# Side-chain substitutions in a minibinder against a cyclic nucleotide-binding domain

The chemical problem at this site is how to cover a long, largely nonpolar surface that has charged side chains scattered along it. A binder has to fit the hydrophobic stretches without crowding them or cutting polar groups off from water. The target is a cyclic nucleotide-binding domain-containing protein from Streptomycetaceae, and the binder has 72 residues, arranged as two helices joined by a loop.

Target sequence: MSSSSVAMLDALPTDHRRVFLEHASKVTFPQGWRIFDEGRFADKFWIVRSGAVSLDMNIPGRGTVSMETLGPGELLGWSWLFAPYRWQLAGRALGTVDAYEFNAAEIRDLCKEHPALGHAIVLAAAETIAHRLNSARNRMIDIYGPRLQEHA

Starting binder: VNEERFAEAYEEALAFLEQLAQNLLRVRRRASRGSDEISEDEYAELRRSSDRDARRLERFKRRFYRLYSSQQ

All structures and binding effects here are computed, and however reasonable they look, none has been measured. Each mutant is built on, and compared with, the baseline, meaning the best design up to that point. Substitutions always refer to the binder.

1. L25->F with R30->L is predicted to be damaging. In the first helix, L25 lies against target W78 and Q88, whereas F25 keeps only Q88. Position 30 touches target M140 with either side chain. In the loop, binder I38 loses its backbone hydrogen bond to target Y144. The rigid ring may fit poorly beside the tryptophan, though either substitution could be responsible. The starting design remains the baseline.

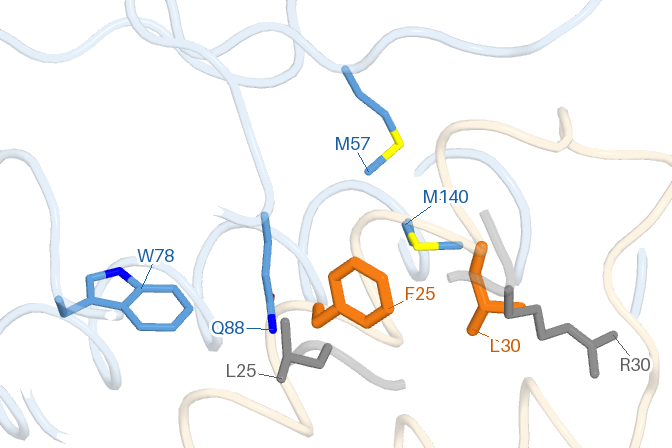
L25->F and R30->L near target M57, W78, Q88 and M140, with old side chains in gray, new ones in orange and target residues in blue. These views use one predicted model apiece and draw its polar contacts as dashes; the text counts only contacts that most of the models share.

2. L17->A with S39->T is predicted to be advantageous. L17, midway along the first helix, reaches target F82, V122, A125, A126 and I129. Alanine keeps only F82 and A126, but binder L20 and A21 now meet I129, which suggests that a smaller residue lets the helix settle against the target. Loop position 39 has no lasting contact in either form, so alanine is the likelier cause, although it is not tested alone. Both substitutions enter the baseline.

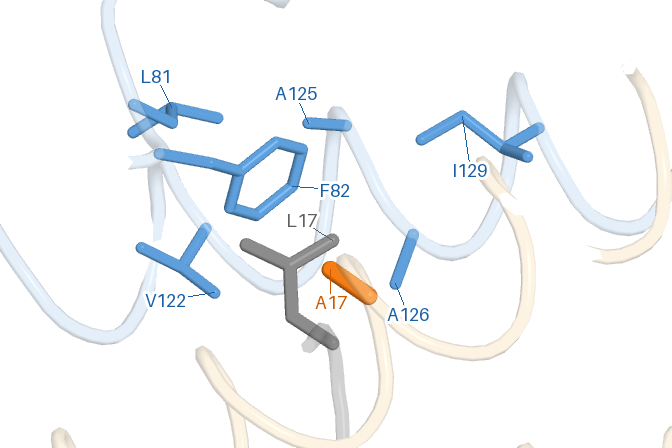
L17->A among target L81, F82, V122, A125, A126 and I129.

3. Combining L14->E, F16->L and L57->M is predicted to be severely damaging. L14 covers target L81, F82 and V122, while glutamate retains only F82 and brings a charge to a nonpolar patch. L16 only grazes target A126, on which F16 rests. In the second helix, M57 keeps target E127 and trades A126 for A130. The binder also shifts on the target. The cost of dehydrating a carboxylate is a plausible contributor, and none of the three is kept.

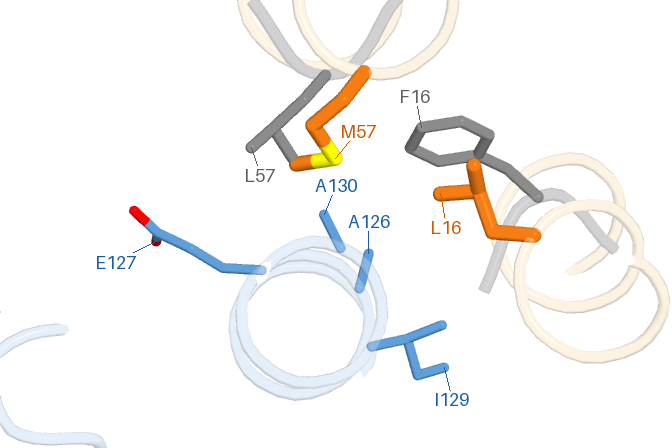
L57->M and F16->L beside target A126, E127, I129 and A130.

4. Severe damage is predicted for L24->T, D36->S and L57->D together. L24 spans target W78, R132 and L133, but the shorter threonine reaches only L133. D57 gives up leucine's contacts with target A126 and E127, perhaps because it is both short and repelled by the glutamate. Loop position 36 loses a marginal contact with target Y144. Removing two leucines from the interface probably accounts for much of the effect. The baseline stands.

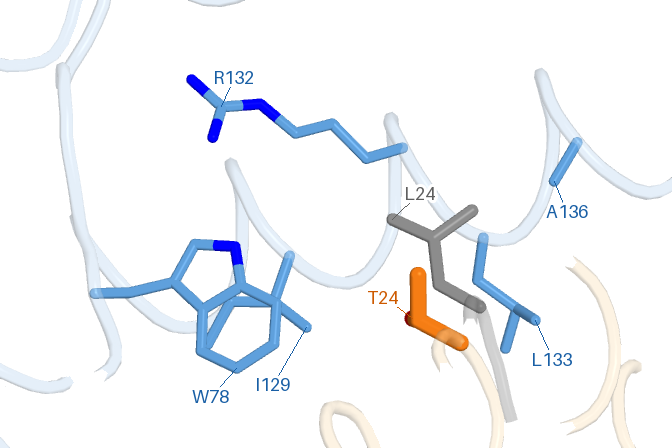
L24->T with target W78, I129, R132, L133 and A136.

5. The mutant carrying A31->M, S32->W and L57->W is predicted to be damaging. Near the end of the first helix, M31 adds target R139 to its M140 contact, and W32 lies on target M57 and I59, where serine only brushes I59 and R62. Binder W57 adds target L123, but the salt bridge from binder K61 to target E127 disappears. Each new side chain touches more of the target, so the added bulk may come at a cost in fit. The set is dropped.

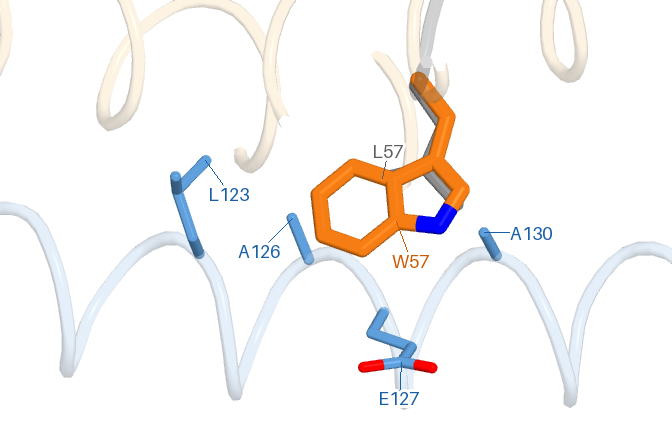
L57->W beside target L123, A126, E127 and A130.

6. For R28->L, S32->A and L46->Y, the predicted effect is advantageous. R28 forms a salt bridge with target E68, and leucine exchanges it for packing against target M57, M67 and L89. A32 settles on target I59 and M67, replacing serine's faint contacts. In the second helix, Y46 keeps target R137 and I141 and adds M140. Nonpolar coverage of the methionine-rich patch plausibly outweighs the lost ion pair, though the three contributions cannot be separated. This mutant becomes the baseline.

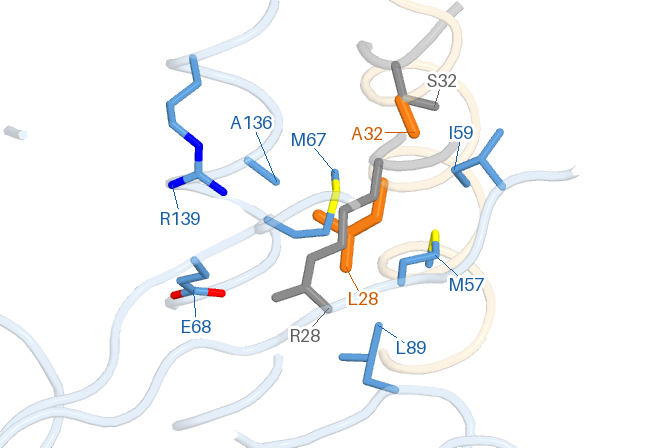
R28->L and S32->A near target M57, I59, M67, E68 and L89.

7. E3->R with L20->A is predicted to be tolerated, with no clear change. E3 scarcely reaches target P115, whereas arginine packs there and hydrogen-bonds to the backbone of target K112 and E113. A20 gives up leucine's packing on target A126, I129 and A130, and binder F16 picks up A130. Gains and losses may cancel, or both may be small. Neither substitution is adopted.

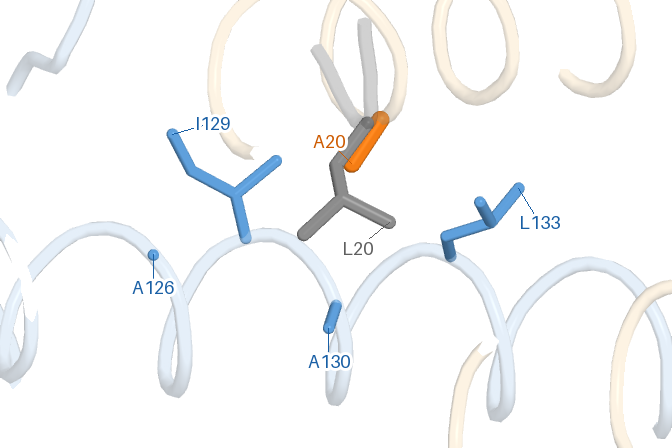
L20->A facing target A126, I129, A130 and L133.

8. Y10->R, N23->D and F64->Y are predicted to be tolerated as a group. R10 preserves tyrosine's packing on target G118, H119 and V122, presumably through its long aliphatic stem, and hydrogen-bonds to the backbone of target C111. Position 23 stays on target L133. Y64 keeps target P13, H119, A120 and L123 and adds a hydrogen bond to H16. The new bonds bring no evident gain, perhaps because they replace bonds to water, and the baseline is unchanged.

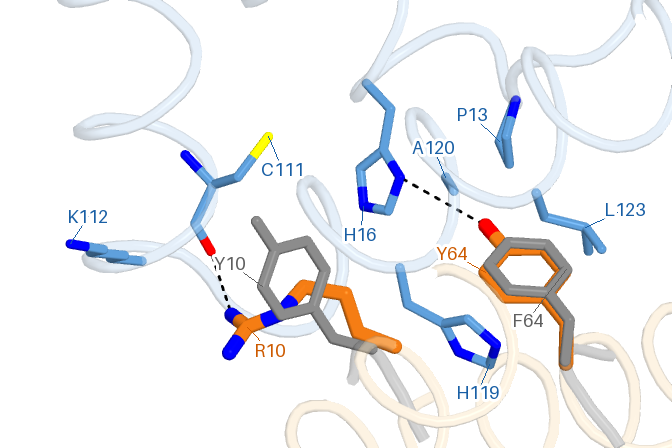
F64->Y and Y10->R with target P13, H16, C111, H119, A120 and L123.

9. Pairing V27->Q with A32->L is predicted to be damaging. Q27 touches the same target residues as valine, L133, A136 and R137, but places an amide against largely nonpolar surface. L32 adds target M57 and V65 to alanine's contacts, along with a backbone hydrogen bond to target R62. The contacts alone do not explain the loss. Like tryptophan in mutant 5, leucine may be too large at 32, but neither is tested alone. The pair is discarded.

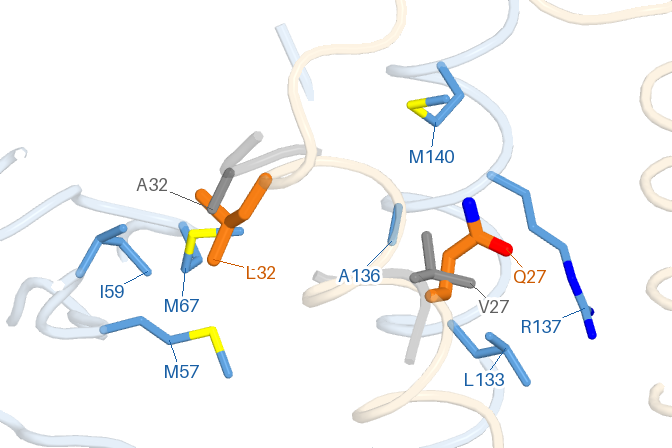
A32->L and V27->Q near target M57, I59, M67, L133, A136 and R137.

10. Y10->R with L20->A is predicted to be tolerated, leaving binding about level. Arginine again exchanges packing on target C111 for a hydrogen bond to its backbone. Alanine again only skims target I129 and L133, while binder F16 extends to target A130. A second neutral result with a different partner suggests that L20 is dispensable despite its central location. The baseline stays.

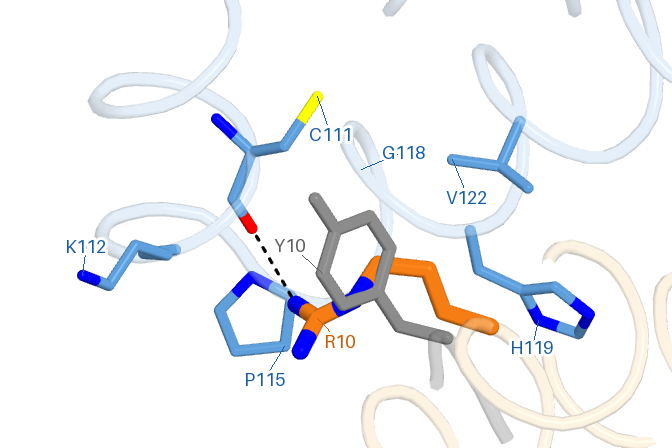
Y10->R beside target C111, P115, G118, H119 and V122.

11. The set Y10->R, L14->G and L24->Y is predicted to be tolerated. R10 behaves as before, and G14 surrenders nearly all of leucine's contact with target L81, F82 and V122. Y24 retains target W78, R132 and L133, adds A136 and hydrogen-bonds to target E68. Unless tyrosine masks a loss, leaving the patch beside position 14 uncovered costs little, so lost packing there is unlikely to explain mutant 3 by itself. Nothing is carried forward.

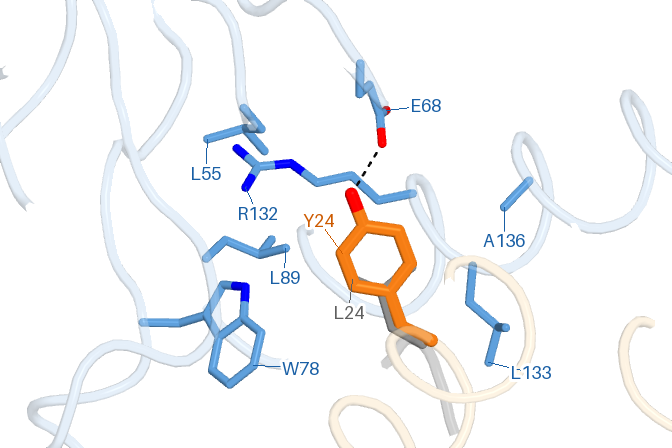
L24->Y among target E68, W78, L89, R132, L133 and A136.

12. Predicted binding hardly moves with A9->G and L25->I, a tolerated pair. Glycine replaces alanine's packing on target H119 with a backbone hydrogen bond. Isoleucine keeps all of leucine's partners, target W78, Q88 and L89. Set beside the phenylalanine of mutant 1, this hints that an aliphatic group of about leucine's size suits position 25. The baseline is retained.

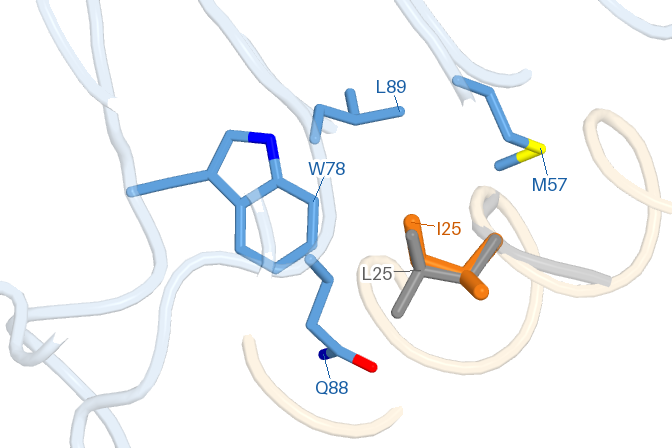
L25->I against target M57, W78, Q88 and L89.

13. A9->S with K61->R is predicted to be tolerated, neither helping nor hurting. Serine hydrogen-bonds to target H119 where alanine packs against it. R61 stays on target L123 but lacks lysine's salt bridge to target E127. That ion pair therefore seems to contribute little, and its loss is a weak explanation for mutant 5. The baseline does not change.

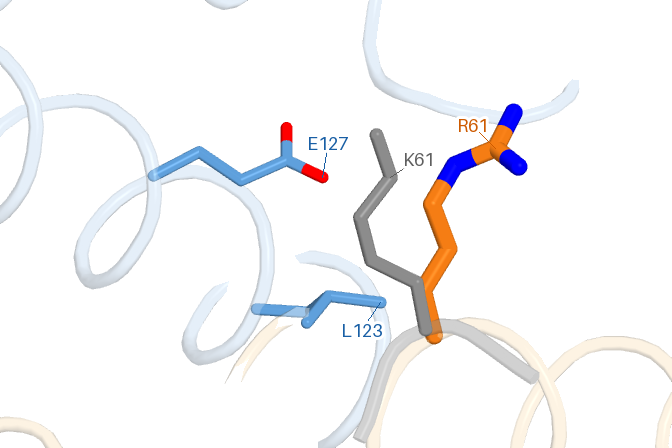
K61->R beside target L123 and E127.

14. A damaging effect is predicted for S35->E with D53->L. Loop position 35 has no stable target contact before or after. D53, in the second helix, forms a salt bridge with target R137, which leucine abandons to touch target A130. The arginine gains a hydrogen bond from binder S49 but loses its countercharge, the likeliest cause of the decline, although an indirect effect of E35 is possible. Both are left behind.

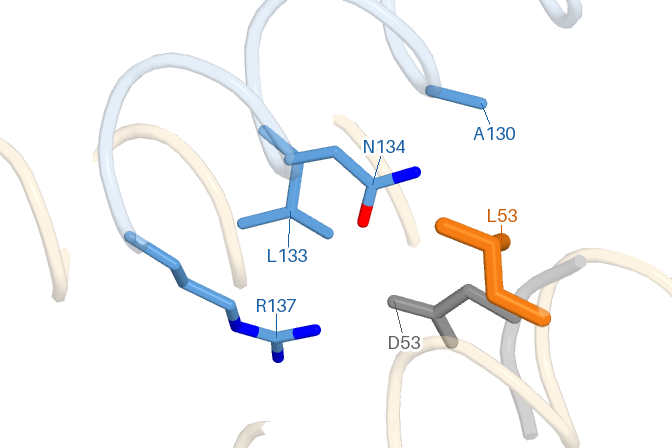
D53->L near target A130, L133, N134 and R137.

15. L14->I together with S49->W is predicted to be damaging. I14 keeps target V122 but loses L81 and F82, and tryptophan, like serine, only grazes target R137. Binder A17 also loses target F82, and binder L24 loses target W78. Since glycine is accepted at 14, missing side-chain contacts are an insufficient explanation. The beta-branched isoleucine or the bulky tryptophan may instead disturb how the helices sit. The baseline holds.

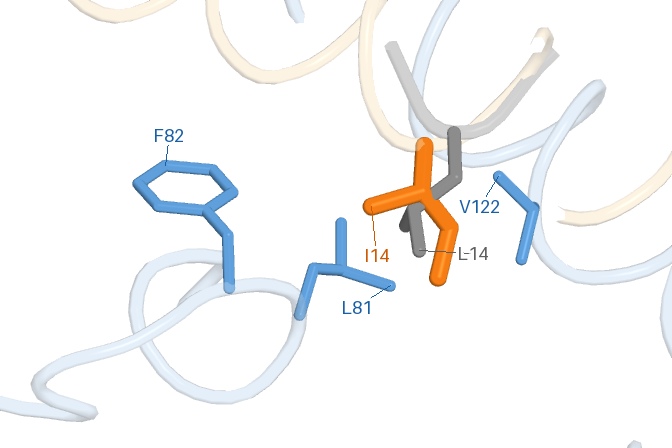
L14->I facing target L81, F82 and V122.

16. Together, L24->Y, Y43->L and F64->Y are predicted to be tolerated. The new tyrosines preserve the old packing and repeat their hydrogen bonds, Y24 to target E68 and Y64 to target H16. L43, early in the second helix, keeps target I141 and adds Y144 and L148. These positions appear to accept alternative large side chains without a net gain, and the mutant is not adopted.

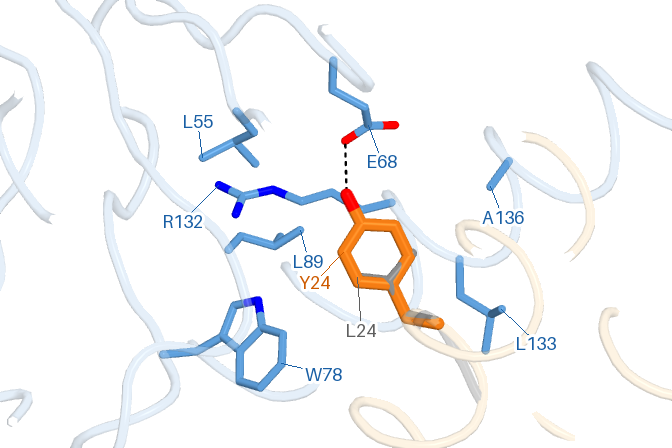
L24->Y with target L55, E68, W78, L89, R132 and L133.

17. Y10->M with Y46->M is predicted to be tolerated, with no appreciable difference. M10 reproduces tyrosine's contacts with target C111, G118, H119 and V122, and M46 does the same with target R137, M140 and I141. Reach and packing surface seem to matter more than an aromatic ring at both positions. The baseline is kept.

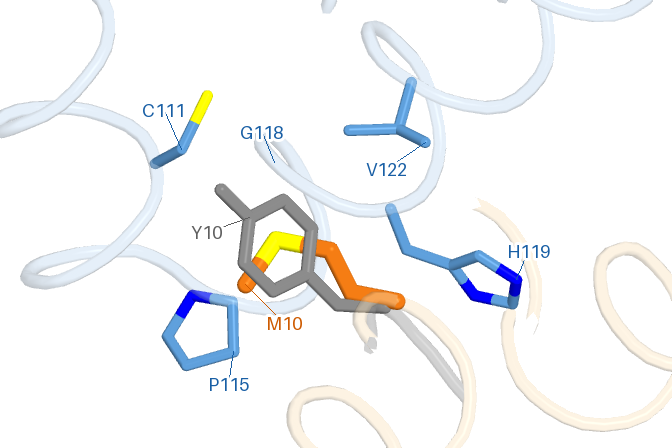
Y10->M against target C111, P115, G118, H119 and V122.

The best design is mutant 6, which carries L17->A, R28->L, S32->A, S39->T and L46->Y. It is predicted to bind far better than the starting design, and its interface is modelled with confidence.

Final binder: VNEERFAEAYEEALAFAEQLAQNLLRVLRRAARGSDEITEDEYAEYRRSSDRDARRLERFKRRFYRLYSSQQ

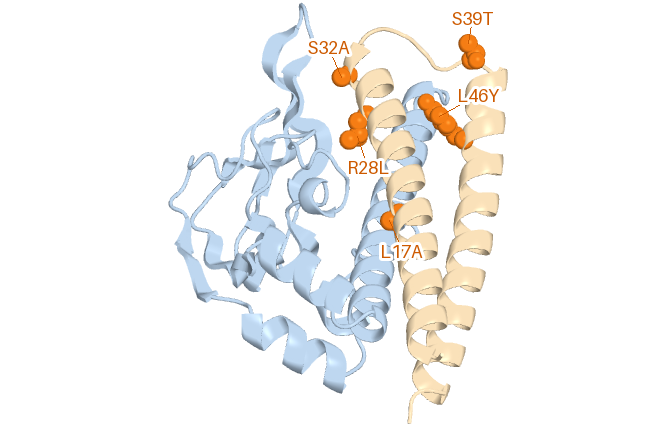
The final complex, with the target in pale blue, the binder in pale orange and the side chains that differ from the start as orange spheres.

For this target, the predictions favor a closely fitted, mostly nonpolar face, though each preference is inferred from substitutions made in groups. In the binder's first helix, they favor alanine at 17 against target F82 and A126, leucine or tyrosine at 24 across target W78, R132 and L133, and leucine or isoleucine at 25. Leucine at 28 and alanine at 32 suit the target patch formed by M57, I59, M67 and L89. In the second helix, they favor tyrosine or methionine at 46 over target M140 and I141, aspartate at 53 opposite target R137, leucine at 57, and an aromatic ring at 64 near target H119 and L123. Binder position 10 accepts several long side chains, while 9 and 20 can be small.

The predictions weigh against glutamate or isoleucine at binder position 14, threonine at 24, phenylalanine at 25, glutamine at 27, bulk at 32 and removal of the charge at 53. Extra contacts and peripheral hydrogen bonds are not, in themselves, expected to strengthen binding.